Client: The target is recombination protein RecR: MTGSFHRLSDLFMHFPGIGARQARRFVYHLLALSPAERAELARLITDLGRDIAQCSACQRYFIRHHKIGSRTSSAPEVRLPDLCDLCSDEDRDTTQLLLIEKDADLENVRKTGAYRGHYFVLGGSIPILEKNPELRIRGALLLARVEALAREGLSETILALSATPQGDHTGEYLRLLLEPLAKKHHIQITALGRGLSTGTELEYSDDETIQEALKHRE
The starting nanobody is: EVQLVESGGGLVQPGGSLRLSCAASGRTDDILFMAWYRQAPGKGRELVAGIIVDVYKKYADSVKGRFTISRDNAKNTLYLQMNSLRPEDTAVYYCAAAKYLSPVGGGGFDVVPDYWGQGTLVTVSS

Co-folded model of the target and the binder:
């Protein structure tokens, strides 16, 4: 097998649930595509990094409203943080921060209109037997966000995690992680009410269930 | 503007210890990340240890268990306690600070420091 074949197989094995056999099948499928189909796939993968950004504050993926910047070599490239429409919204309540597992959960809460505070996307949850929890969620970035919002009056962080054993485990980790900042800045740590069915993710909950969980948080 | 001044470097025998200090001055109230980087001869600069909001500590695998990062907020000073030093630890050590953490795809983050000190040389040699 050529170097490109092996390298692509290795990259595909990093996909969730993909082992070596399925990764090789993906590479063989790519070989069977027309040159135009392969080029389009490569273009779309490349464009993800150009057109979709990750918010430096809440870690949400969002469509970047990209301005054509200068390409001259005479000016150093200025690094500016990508900030999403929700985090740049001055009308949102800076006293509350809702901690959620993934982008789909955020969108489900956002569409209800029931929550007016800021969000933070953890990027996952922590398996119960996980040895390296710091690699499973964006804890370091969360601490940075909580510290920044504390200067703007943050008084509450709300755990909006799955009603599952893994969600409960993640919540326990987050309480320990946040405790020093919570004490320093007098921030309450609360969790959504238990109106959600066991095993239910926010992504699949209806608007009324989400609204009730927010109302009865503790 | 932030100014960073390192001290504490020097020559030490293998197995020895050094404590590096980094005095920060200027507008430091919005600094979220402080760290020690090092650059060995002929190599790129690498993160040794970092600290986020005085809570989250991150270490390079090569120094875990031997080096300890800490910060004294009253003195506005970052420390690196280096124990069980090895010849491979020989490098110029830089203090760095950042106002931003840069997200990367797949749930990680990266840091591109906004401010750097001049560096302090640590030589570990018998």

Consultant: Every structure and change in binding I describe is a prediction, not a measurement.

Client: Numbering sequentially along each chain, how does the binder's I52→V variant compare with the start in affinity?

Consultant: It is predicted to outperform the start and becomes the incumbent, the design we build on. In CDR2, I52 rests against the target's helical A140, whereas the shorter valine only grazes A140, L143 and A144. Binder L32 also gains contact with A144, so trimming the side chain may let the neighbouring loop settle closer.

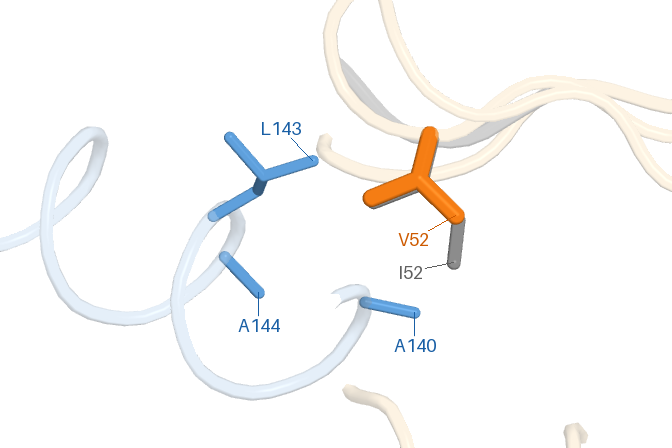
I52→V beside target A140, L143 and A144, with the old side chain gray, the new one orange and target residues blue. In every panel, a dashed line is a polar contact in that particular model; the text counts only contacts that most of the models share.

Client: Should I expect S102→F to boost binding?

Consultant: No, expect a steep decline. In CDR3, S102 just brushes target L141, and with phenylalanine the binder has no reliable placement. The ring may be hard to accommodate in this version of the loop.

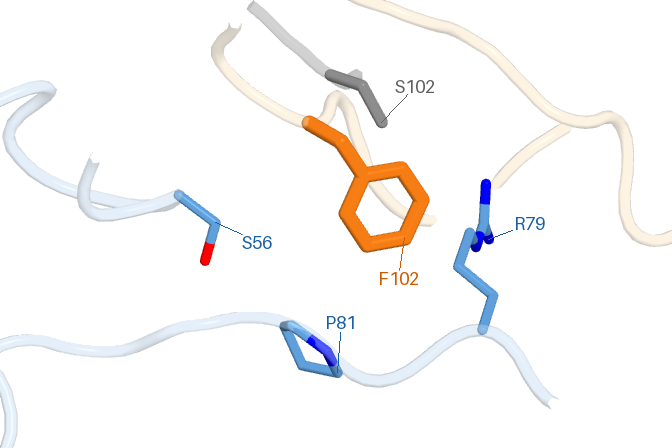
S102→F laid onto the incumbent's pose, near target S56, R79 and P81.

Client: Would L101→T be a step backward?

Consultant: Yes, predicted binding worsens. L101 in CDR3 lies against target L141 and A144. With threonine the binder sits differently, and that residue touches target H66 and forms backbone hydrogen bonds with K67 and G69. A small polar side chain probably holds the original hydrophobic patch less well.

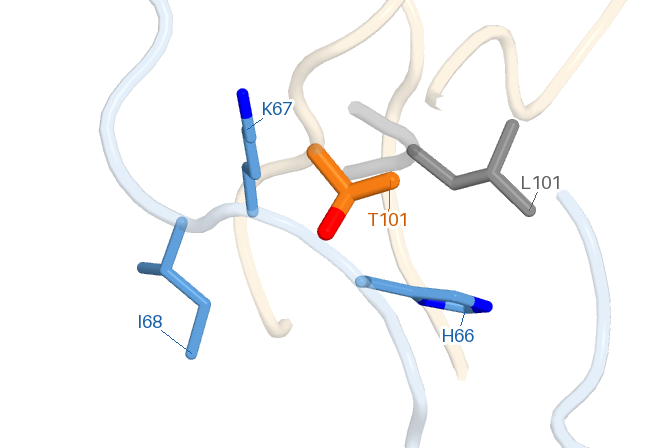
L101→T with the old binder laid onto the new pose, near target H66, K67 and I68.

Client: Is binding preserved with V53→I?

Consultant: No, it is predicted to fall sharply. V53 in CDR2 nestles among target L143, E147 and L181, and the isoleucine variant finds no convincing pose. That space may be too tight for another carbon.

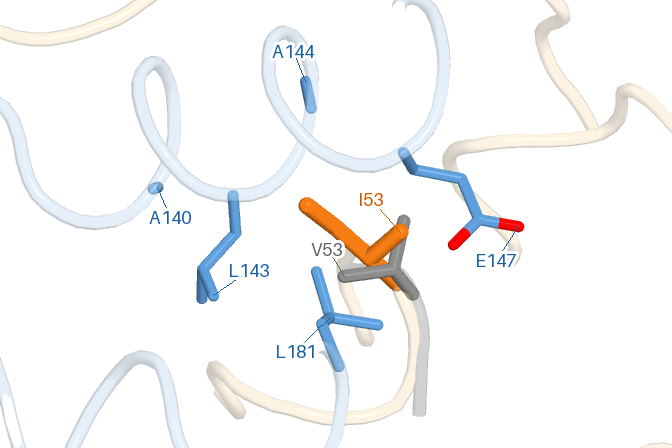
V53→I laid onto the incumbent's pose, among target L143, E147 and L181.

Client: How does D114→E compare with the incumbent?

Consultant: It falls far short in the predictions. D114 in CDR3 has no lasting target contact, yet lengthening it leaves the complex uncertain. The contacts don't explain this result.

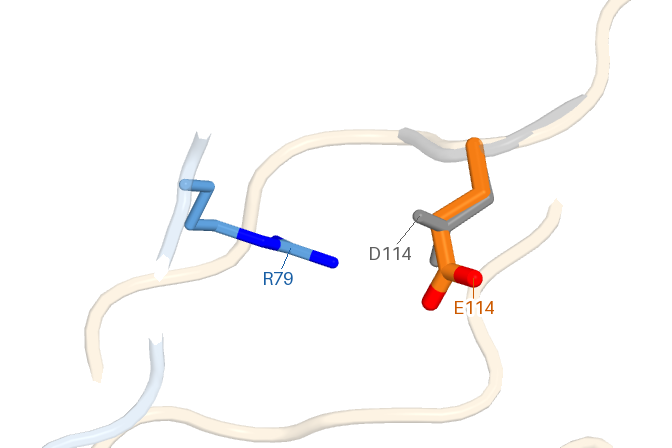
D114→E laid onto the incumbent's pose, with target R79.

Client: Should I expect V53→G to strengthen binding?

Consultant: No, expect a large loss. Glycine removes the side chain that meets target L143, E147 and L181, and no dependable pose remains. Since isoleucine also fares badly, valine seems to be about the size this site takes.

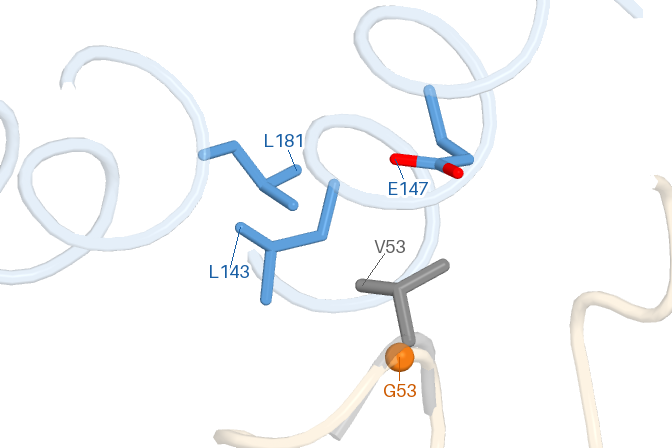
V53→G laid onto the incumbent's pose, facing target L143, E147 and L181.

Client: Would S102→F/V112→I set the binder back?

Consultant: Yes, modelled binding worsens greatly. In the incumbent's CDR3, S102 skims target L141 and V112 has no stable contact; the variant cannot be placed with confidence. Changing V112 evidently doesn't rescue the phenylalanine.

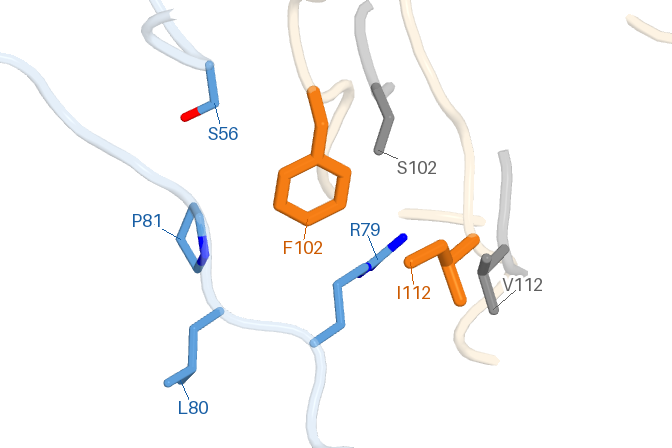
S102→F/V112→I laid onto the incumbent's pose, near target S56, R79, L80 and P81.

Client: Is binding preserved with G107→Q?

Consultant: Preserved and improved, by prediction, so this is the new incumbent. G107 in CDR3 makes a backbone hydrogen bond to target L135. Glutamine lies along target G123 and L135 through R138, hydrogen bonding to R138 and to the backbones of G123 and R136. Binder G106 gains a backbone hydrogen bond to R138 too. A neutral amide both donates and accepts hydrogen bonds, which likely suits this mix of backbone and arginines.

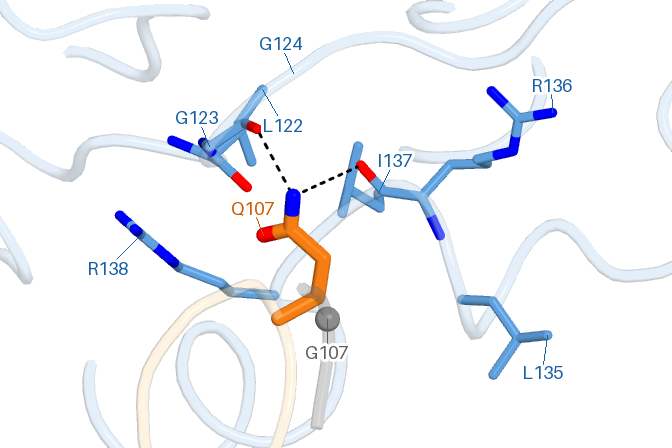
G107→Q among target G123, L135, R136, I137 and R138.

Client: How does Q107→R compare with that incumbent?

Consultant: Its predicted affinity is a close match, and glutamine stays. Arginine keeps the hydrogen bond to target G123 and packing against R136 through R138, but loses the other hydrogen bonds and brings a positive charge near R136. A new bond from binder G106's backbone to target Q54 may offset those costs.

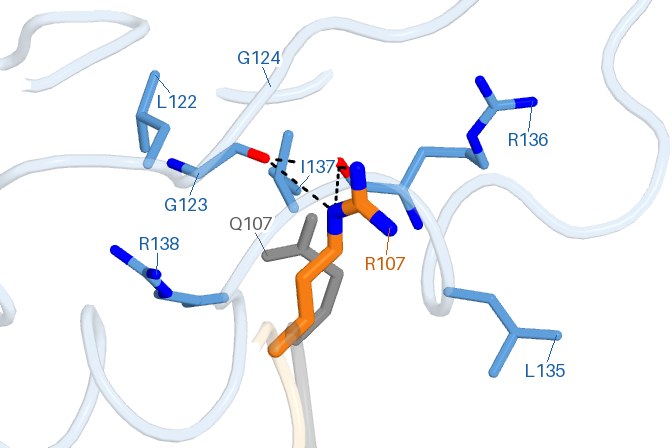
Q107→R among target G123, R136, I137 and R138.

Client: Should I expect a boost from L101→F?

Consultant: No, expect a major decline. Leucine contacts target A140, L141 and A144, while phenylalanine keeps only the latter two. Taken with the threonine step, this suggests the helix needs leucine's shape as well as its hydrophobicity.

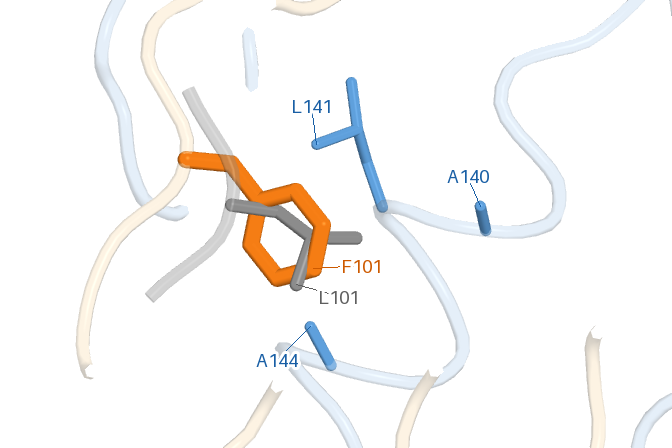
L101→F against target A140, L141 and A144.

Client: Would V52→L be a step backward?

Consultant: Yes, computed binding is much worse. Valine lightly touches target A140 and L143, and leucine yields no trustworthy pose. Both leucine and isoleucine trail valine, so room here is probably limited.

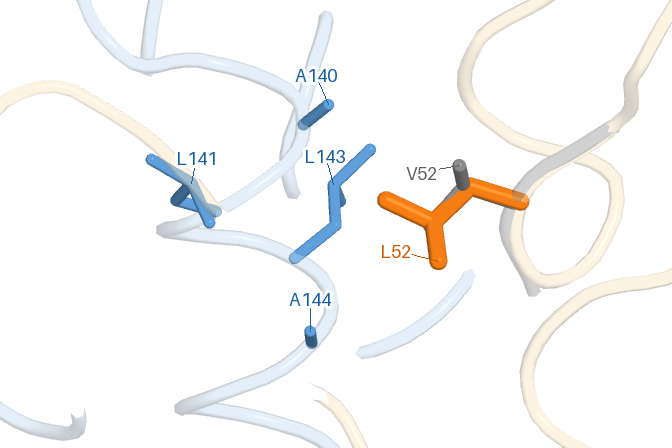
V52→L laid onto the incumbent's pose, beside target A140, L141, L143 and A144.

Client: Is binding preserved with S102→F/V104→A?

Consultant: It is predicted to improve, and both substitutions enter the incumbent. Where serine grazes target L141, F102 leans on R79 and P81 in a target loop; arginine and proline both offer surfaces that suit an aromatic ring. Binder position 104, also in CDR3, has no persistent contact before or after, and G106 loses its bond to target R138.

Neither substitution can take the credit alone. The earlier F102 variants lack both A104 and Q107, and either might help the loop present the ring.

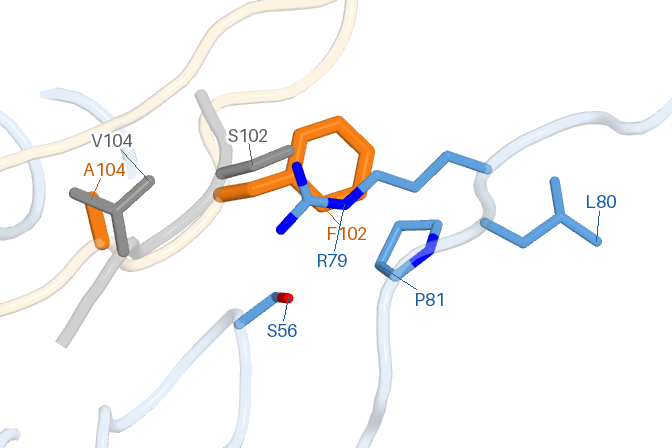
S102→F/V104→A near target S56, R79, L80 and P81.

Client: How does F109→Y/D110→K compare with the incumbent?

Consultant: Its predicted binding falls far short. In CDR3, F109 covers target A140 and L141, while D110 just reaches R79; the variant has no credible pose. A hydroxyl may be unwelcome on that hydrophobic patch, or lysine may repel R79, but this step can't separate the two.

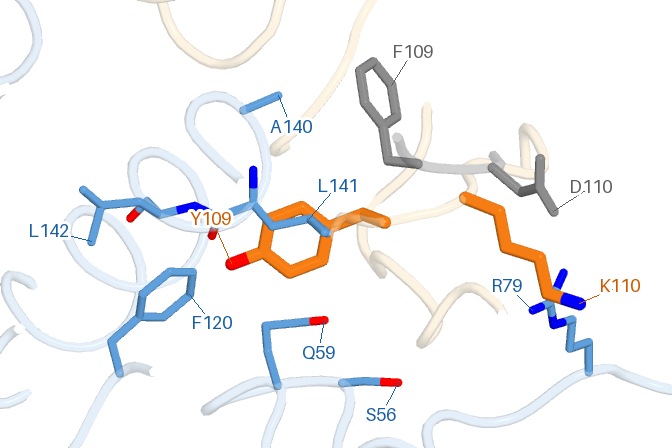
F109→Y/D110→K laid onto the incumbent's pose, with target R79, A140 and L141.

Client: Should I expect L32→K to boost binding?

Consultant: No, expect little change, so leucine stays. L32 in CDR1 sits against target A144 and E147. Lysine contacts E147 and A148 but comes close to the positive R151. Any attraction to the glutamate may be cancelled by that repulsion.

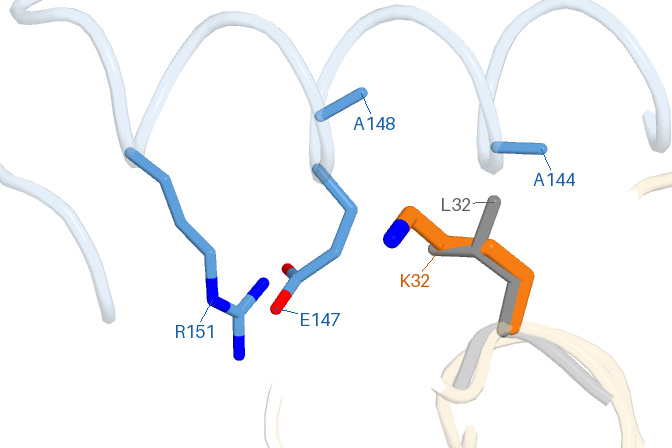
L32→K beside target A144, E147, A148 and R151.

Client: Would Q107→G set the binder back?

Consultant: Yes, predicted binding worsens severely. Removing the side chain that hydrogen bonds to target G123, R136 and R138 leaves no reliable pose. The early incumbents manage with glycine, but every variant pairing it with F102 fares badly, even with A104 present. I infer that the ring depends on an anchor at 107.

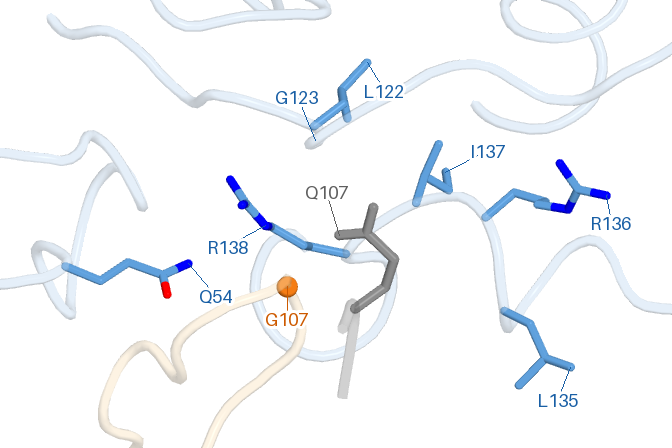
Q107→G laid onto the incumbent's pose, near target G123, L135, R136, I137 and R138.

Client: Which design is best overall?

Consultant: The one carrying I52→V/S102→F/V104→A/G107→Q. It is predicted to bind far better than the start, with a confidently modelled interface. Its sequence is: EVQLVESGGGLVQPGGSLRLSCAASGRTDDILFMAWYRQAPGKGRELVAGIVVDVYKKYADSVKGRFTISRDNAKNTLYLQMNSLRPEDTAVYYCAAAKYLFPAGGQGFDVVPDYWGQGTLVTVSS

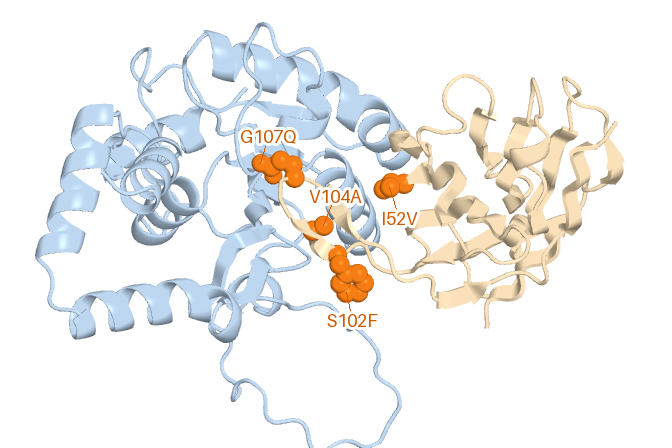
The whole final complex, with the target pale blue, the binder pale orange and side chains that differ from the start as orange spheres.

Client: What does this target want from a binder?

Consultant: The predictions favor closely sized hydrophobic side chains against its helices. In CDR2, that means a compact valine at 52 and another at 53 against target L143, E147 and L181, with binder V55 and Y56 extending the patch. In CDR3, L101 and F109 cover target A140 and L141.

They also favor a long hydrogen-bonding side chain at binder 107, reaching target G123 and R136 through R138; glutamine serves, and arginine does about as well. With Q107 and A104 in place, an aromatic at 102 joins binder Y100 against target P81. Binder position 32 accepts leucine or lysine.

The predictions argue against enlarging 52, enlarging or stripping 53, threonine or phenylalanine at 101, F109→Y/D110→K as a pair, and F102 alongside G107. They also favor keeping binder D114, even though it has no steady contact with the target.